# A nanobody against the ribonuclease P protein

The surface covered by this nanobody ran from a short helix of the ribonuclease P protein component of Gammaproteobacteria, across an adjoining sheet with an exposed edge strand, to basic loops and the C-terminal helix. All the structures and outcomes described here were computed, and none was measured.

Target sequence: MPVKQAFSSEVRLLTADDFTQVFQNGCCKAGDNAFLLLARHNQLEQPRLGLVIAKKQLKRAVDRNRVKRIARESFRHQLQALAGVDVVVLCRSGAFGLDKAEIRHHMNRLFDKIVRLNNP

Starting nanobody: EVQLLESGGGLVQPGGSLRLSCAASGRSVNILLMGWFRQAPGKGREFVATIILDGDRTYYGDSVKGRFTISRDNSKNTAYLQMNSLRAEDTAVYYCAAIPEDDSYVDSNDIFDYWGQGTQVTVSS

This is the structural model for those sequences.
Amino acid sequence: MPVKQAFSSEVRLLTADDFTQVFQNGCCKAGDNAFLLLARHNQLEQPRLGLVIAKKQLKRAVDRNRVKRIARESFRHQLQALAGVDVVVLCRSGAFGLDKAEIRHHMNRLFDKIVRLNNP
Amino acid sequence: EVQLLESGGGLVQPGGSLRLSCAASGRSVNILLMGWFRQAPGKGREFVATIILDGDRTYYGDSVKGRFTISRDNSKNTAYLQMNSLRAEDTAVYYCAAIPEDDSYVDSNDIFDYWGQGTQVTVSS
Repeated sequence: MPVKQAFSSEVRLLTADDFTQVFQNGCCKAGDNAFLLLARHNQLEQPRLGLVIAKKQLKRAVDRNRVKRIARESFRHQLQALAGVDVVVLCRSGAFGLDKAEIRHHMNRLFDKIVRLNNP
Repeated sequence: EVQLLESGGGLVQPGGSLRLSCAASGRSVNILLMGWFRQAPGKGREFVATIILDGDRTYYGDSVKGRFTISRDNSKNTAYLQMNSLRAEDTAVYYCAAIPEDDSYVDSNDIFDYWGQGTQVTVSS
């Protein structure tokens, strides 16, 4: 049985090579005006999440950390559905000025889309 | 809609250098990612490099790390690939690829939305 999940290194993209695999071997993407999620099939039992929240899009560290925290929360609620998928989250210009509820809405919607694209 | 035009390919001797350019044009001109791929005869498409936003993050394929540098012109929708210490194995058609920044939403079974026509790089003595 899966246990309640912490955001451990087992479910994180950590190295530049981890991120490169998504660009090289990507299977799908989902996006809106705020965020873009890029995905690939991995050969692991667990999903993995990488976050590219650029200063150009969100200049304040508190804003970037808010997005990262909510993205991790949304990802964590989908671990079983995302099994075997690496996801990279990119911030787009529409992320500026969003509050917590808005960020969560975008993230949940986009992770749901990735799940559907991987389980047609 | 975005159009990508590669340039700067050609014939070069081993150990030489080339600089490829990829110019994006169209109505939705802000580009989130630009990248380079290559394809040698009889092989699959290989990832070369990508640059995210205004040069905030760059990623490289293992075969080109330390020799190639991707960069971007902040005032124009152009990416560059500086290729140094070229080898025969770098011979390929090089393709530019892009994901736009603006309000175009594209859910798809591919990562990059737009591709150029390719430019030939030949490394031969």

Residues are numbered sequentially along each chain, without an antibody numbering scheme. Substitutions always belong to the binder, and target residues are marked as such. Each mutant was made from, and compared with, the best design so far, called the template.

## The sheet and its flanking loops

I52L/D102N/D113Y ranked worse than the starting design. In CDR2, I52 had rested against target V52 and L90, whereas leucine, branched differently, reached only the valine. In CDR3, Y113 still lay against target K29 but could not form the aspartate's salt bridge, while position 102 remained peripheral. Either the poorer hydrophobic fit or the lost charge pair could have contributed.

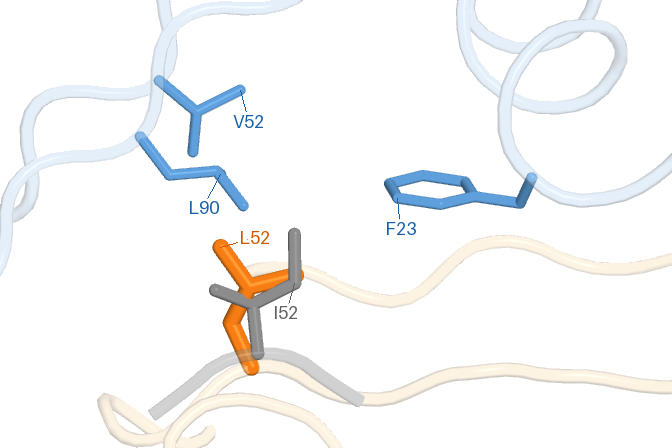
I52L beside target F23, V52 and L90, with the old side chain gray, the new one orange and target residues blue, as in all close-ups. Each close-up shows one of several predicted models, with close polar atoms joined by dashes; only those that persist from model to model count as bonds in the text.

Predicted binding was unchanged by Y105S/S108K/D110N. Position 105 was marginal with either residue, but K108 and N110 gave up the hydrogen bonds their predecessors had made to target K29. Binder D107 took up a backbone bond to that lysine while losing its salt bridge to target K113. CDR3 apparently had more than one way to hold the edge strand.

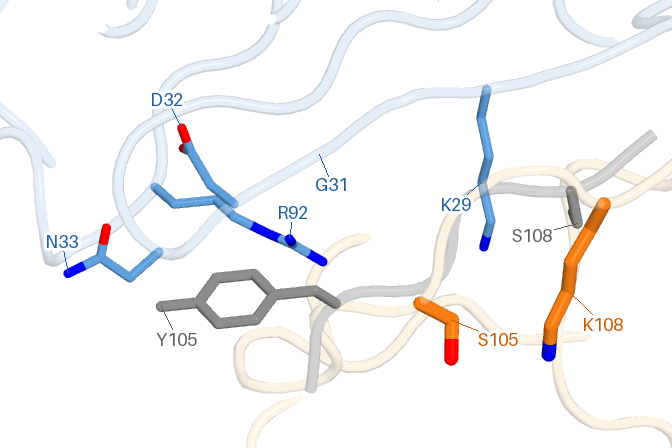
Y105S and S108K near target K29, G31, D32, N33 and R92.

N109R/D110G/F112M also ranked level with the template. Positions 109 and 112 only grazed the target, before and after. Glycine lost the backbone bond from D110 to target K29, while framework F47 gained one to target Q24, perhaps an even exchange.

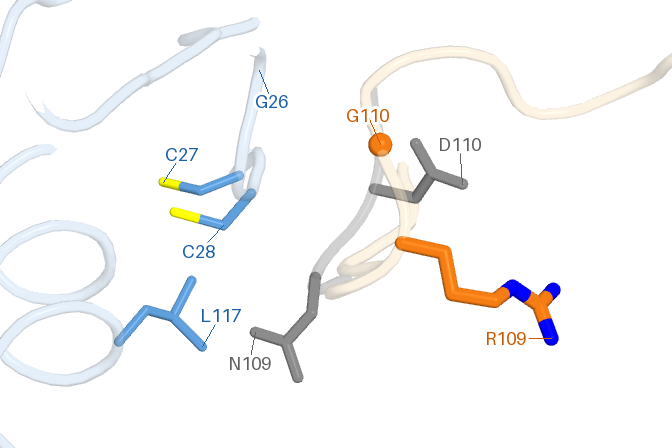
D110G and N109R alongside target G26, C27, C28 and L117.

D54S/Y105S/F112W was predicted to strengthen binding and became the template. F112 had merely brushed target K29, but tryptophan, whose ring carries a hydrogen-bond donor, bonded to the backbone of target F23. Binder I52 also gained contact with F23. Position 54 shifted from target K56 to Q57, and S105 stayed at the margin near target G31 and D32. Better engagement of F23 is a plausible explanation, although no substitution was tested alone.

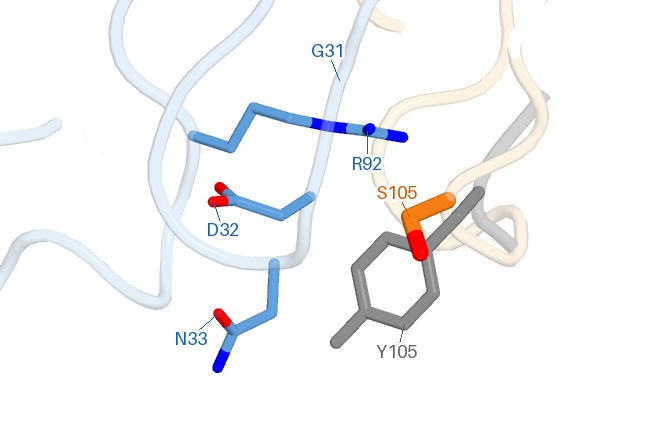
Y105S near target G31, D32, N33 and R92.

## The short helix and the edge strand

Y59R/D103N/D107A was expected to be a weaker binder. In CDR2, Y59 had spread across A16, F19 and F23 of the target helix, and arginine kept only the phenylalanines. A107 lost the aspartate's contact with target A30 and its salt bridge to target K113. N103 newly touched target N33, evidently without compensating. A flat aromatic ring probably suited the largely nonpolar helix face better than a flexible, charged chain.

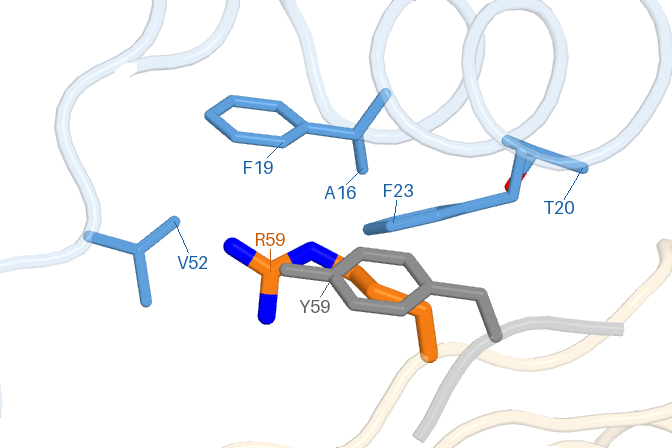
Y59R against target A16, F19, T20, F23 and V52.

G55L/S108T/I111T left predicted binding about the same. I111 had nestled among target F23, G26, C28 and L38, whereas the smaller threonine retained just the backbone bond to target K29. Binder W112 also lost its hydrogen bond. T108 behaved like serine, and L55 added contact with target V52 and A54, which may have offset the losses.

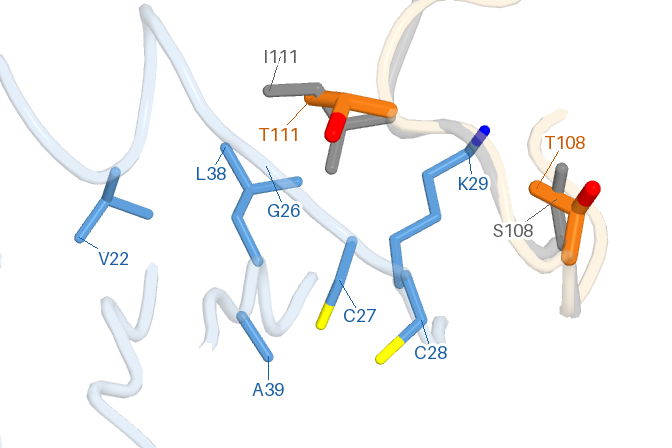
I111T and S108T with target V22, G26, C27, C28, K29, L38 and A39.

Neither a gain nor a loss was predicted for S54N/G55M/V106E. M55 covered target V52 and A54, but binder I52 came away from target F23 and V52, and N54 loosened the contact with target Q57. E106 formed a salt bridge with target K113, and binder D103 with target R92. Such exposed charge pairs often yield little, because water already solvates both partners well.

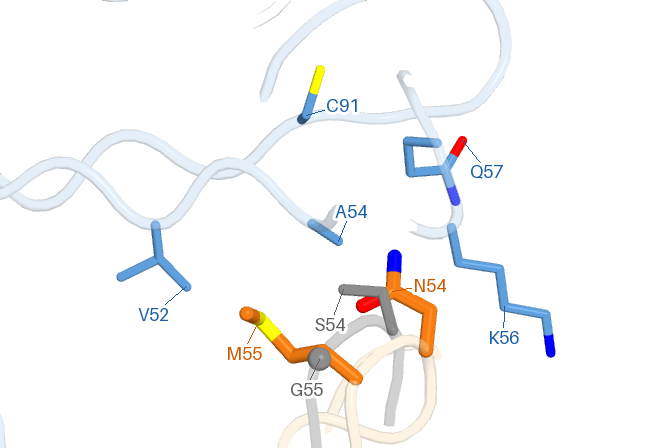
S54N and G55M near target V52, A54, K56, Q57 and C91.

E101Q/D102N/D107S ranked alongside the template. Q101 kept the backbone bond to target R92 but lost the hydrogen bond to target Q57, and N102 made no steady contact. S107 surrendered the salt bridge to target K113 and took over the backbone pairing with target K29 from binder S108. These acidic side chains therefore seemed dispensable in this combination.

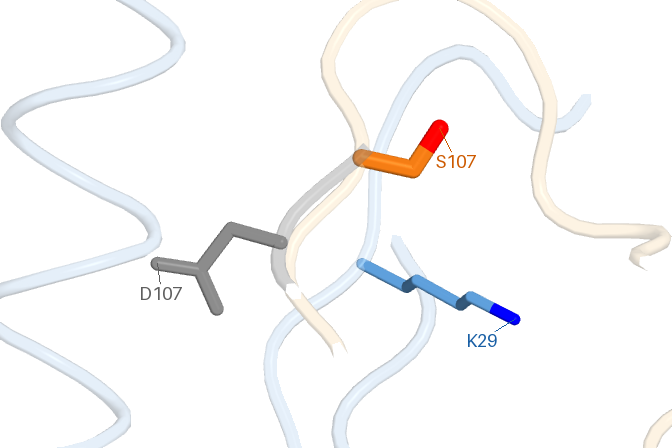
D107S beside target K29, with the old binder laid onto the new pose.

Predicted binding was reduced by L32Y/S105D/I111L. In CDR1, Y32 extended the leucine's contact with target L90 to L36 and R92, and bonded to the backbone of target C91. D105 paired with target R109 and K113, but sat near the like charge of target D32. L111 lost touch with target F23 and C28, and binder E101 lost its bonds to target Q57 and R92. The additions apparently did not repay the disturbance of the existing fit.

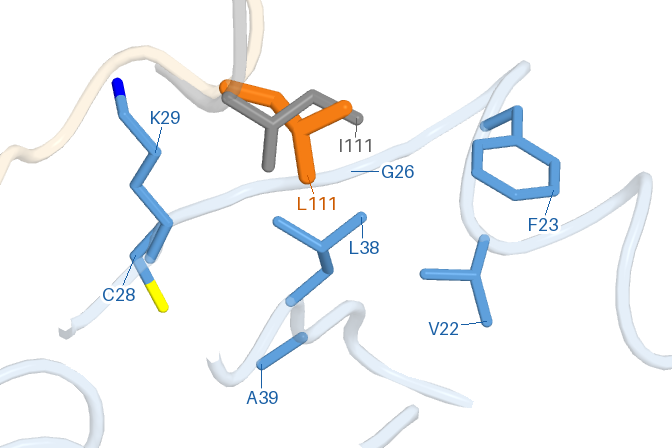
I111L among target V22, F23, G26, C28, K29, L38 and A39.

## Around target F23 and K29

G55N/Y59D/D113G ranked far worse. D59 hydrogen-bonded to target T20 and still touched F23, but no longer covered target A16 and F19. G113 removed the salt bridge to target K29, while N55 stayed marginal. A short carboxylate is a poor cover for a hydrophobic helix face, and this may have compounded the loss of the charge pair.

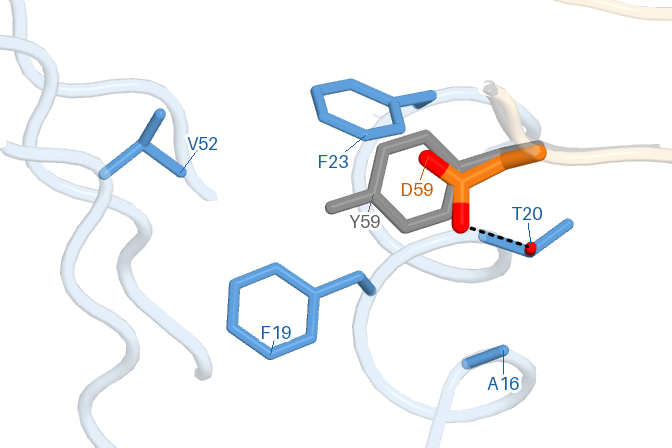
Y59D facing target A16, F19, T20, F23 and V52.

L33K/G55V/I111Y was predicted to bind far worse. The complex could not be modelled reliably, so there were no new contacts to interpret. In the template, L33 of CDR1 and I111 both lay against target F23. A charge at the first site or a bulky ring at the second could have disrupted that cluster, and valine also restricted the backbone at a former glycine.

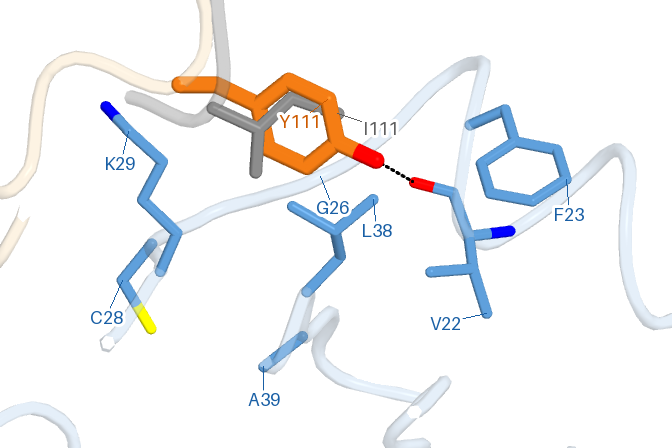
I111Y with target V22, F23, G26, C28, K29, L38 and A39.

E101S/S105M/S108W was predicted to weaken binding. S101 lost the hydrogen bond to target Q57, and M105 found no stable partner. W108 only skimmed target C27 and L117, abandoning the serine's backbone pairing with target K29. Unlike in earlier mutants, binder D107 did not take over that pairing, and it also lost contact with target A30 and K113. The larger residues may have unseated the loop.

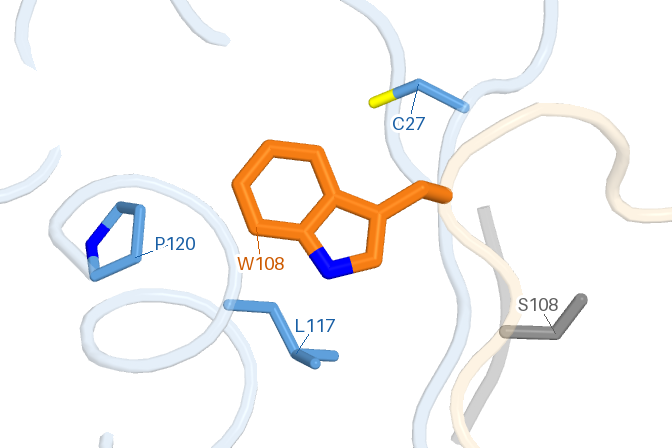
S108W near target C27, L117 and P120, with the old binder laid onto the new pose.

A large drop in predicted binding followed L33Y/Y59Q/D113Y, which gave no trustworthy model of the complex. It enlarged a residue touching target F23, removed the aromatic ring from the helix face and took away the acidic partner of target K29. Any of these could have mattered, and their effects could not be separated.

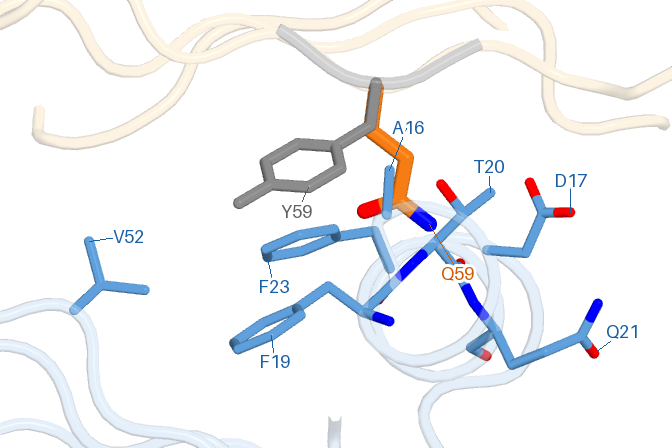
Y59Q near target A16, D17, F19, T20, Q21, F23 and V52, with the mutant laid onto the earlier design's pose.

## The CDR3 backbone and the helix face

L33V/D107S/D110N was predicted to bind better and became the template. The smaller V33 preserved contact with target F23. S107 exchanged the salt bridge to target K113 for backbone pairing with target K29, again replacing binder S108. N110, at a previously marginal position, paired with the backbone of target C27, as did binder N109, while binder S105 paired with target G31.

An edge strand has free backbone groups, and CDR3 now ran along more of them. D107S and D110N had each appeared in a neutral mutant, so the gain may have depended on their combination, on V33 or on the surrounding sequence.

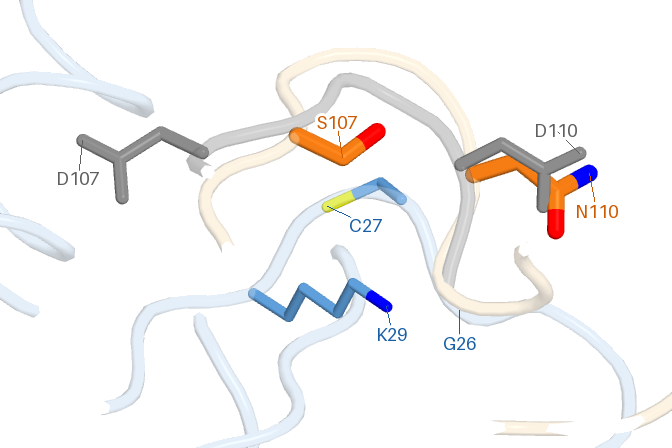
D107S and D110N along target G26, C27 and K29, with the old binder laid onto the new pose.

T50V/D102P/S105E made little difference to predicted binding. V50 touched target F23 as threonine had, and P102 kept a backbone bond to target R92 while adding contact through its ring. E105 formed salt bridges with target R109 and K113. Backbone pairing with target G31 passed to binder V106, but S107 lost its hold on target K29, possibly cancelling the electrostatic gain.

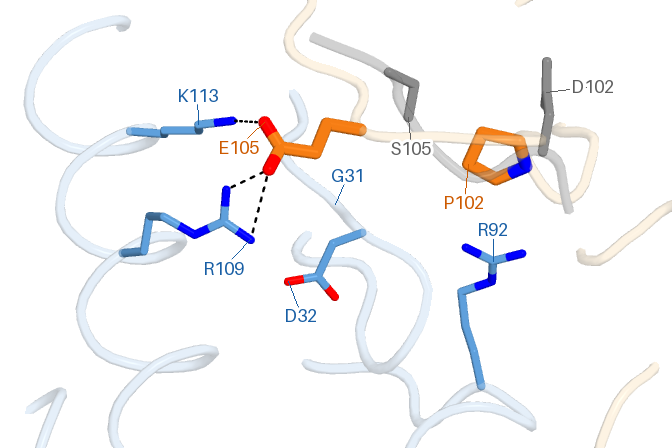
S105E and D102P near target G31, D32, R92, R109 and K113, with the old binder laid onto the new pose.

The mutant L53I/Y59Q/N110L ranked worse. Position 53 remained at the fringe near target K56. Q59 touched target T20 and F23 but no longer A16 and F19, and L110 lost the backbone pairing with target C27. Both the helix and the strand thus seemed less well held.

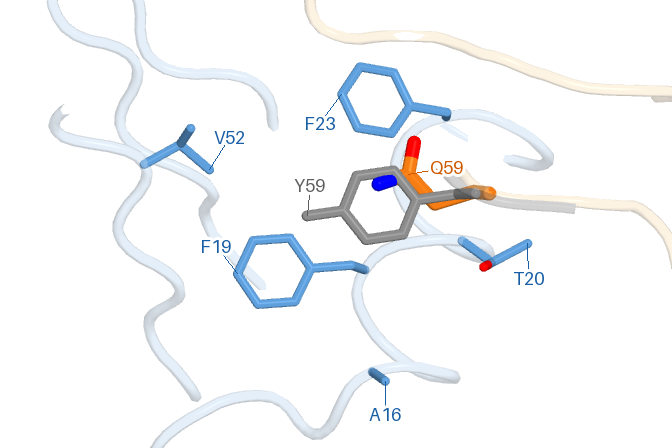
Y59Q against target A16, F19, T20, F23 and V52.

V33F/Y59D/D103K was expected to be a much weaker binder. F33 reached target L90 as well as F23, but binder L32 lost L90, and binder I52 lost target F23 and V52, which suggested crowding. Of the tyrosine's broad footprint on the helix, D59 kept only target F23. K103 moved toward target N33 from a marginal position beside target G31, D32 and R92.

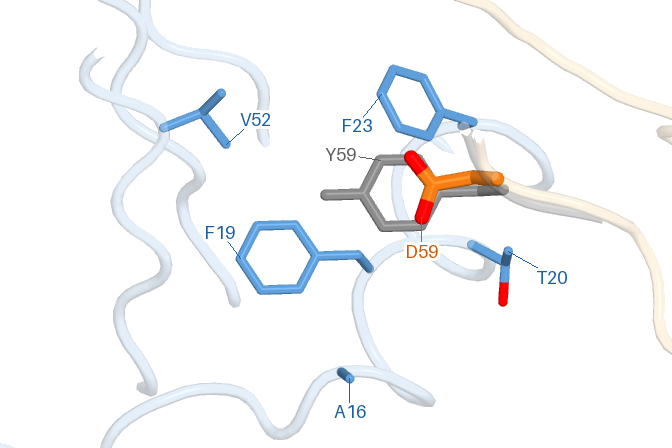
Y59D beside target A16, F19, T20, F23 and V52.

T50S/S54E/V106L reduced predicted binding. S50 still touched target F23, but binder V33 no longer did, and binder L32 and Y59 lost target L90 and T20, respectively. E54 moved from target Q57 to K56 without forming a salt bridge, and L106 lost the valine's contact with target L117. Even conservative changes could apparently loosen the nonpolar contacts.

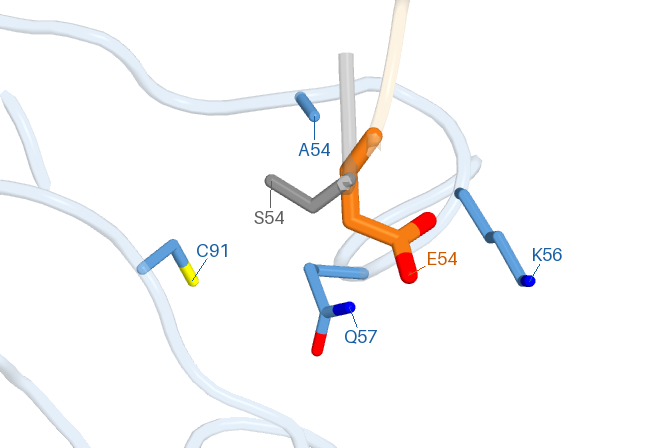
S54E near target A54, K56, Q57 and C91.

## What the target asks of a binder

The best design carried L33V/D54S/Y105S/D107S/D110N/F112W and ranked better than the start, with a confidently predicted interface.

Final nanobody: EVQLLESGGGLVQPGGSLRLSCAASGRSVNILVMGWFRQAPGKGREFVATIILSGDRTYYGDSVKGRFTISRDNSKNTAYLQMNSLRAEDTAVYYCAAIPEDDSSVSSNNIWDYWGQGTQVTVSS

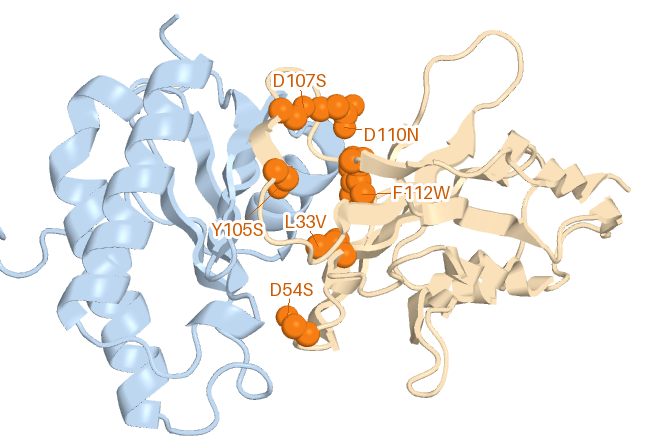
The final complex, with the target pale blue, the binder pale orange and the side chains that differ from the start shown as orange spheres.

The predictions favored a close nonpolar fit around target F23, supplied by binder V33, F47, T50, I52, Y59, I111 and W112, with L32 and I52 covering target L90. Position 33 suited a compact aliphatic residue, and position 59 a tyrosine lying across the helix. Along the edge strand from target C27 to G31, they favored backbone pairing, with small polar residues at binder positions 105, 107, 109 and 110. Binder D113 supplied the charge partner for target K29, and positions 100 to 102 held target R92 and Q57.

Every mutant that replaced Y59 or D113, or put a charged or aromatic residue at binder position 33, ranked lower. Extra salt bridges to target R92, R109 or K113 brought no net predicted gain. Because substitutions always came in groups, these preferences remain inferences, but they argue against crowding target F23, uncovering the helix or trading backbone pairing for exposed charge.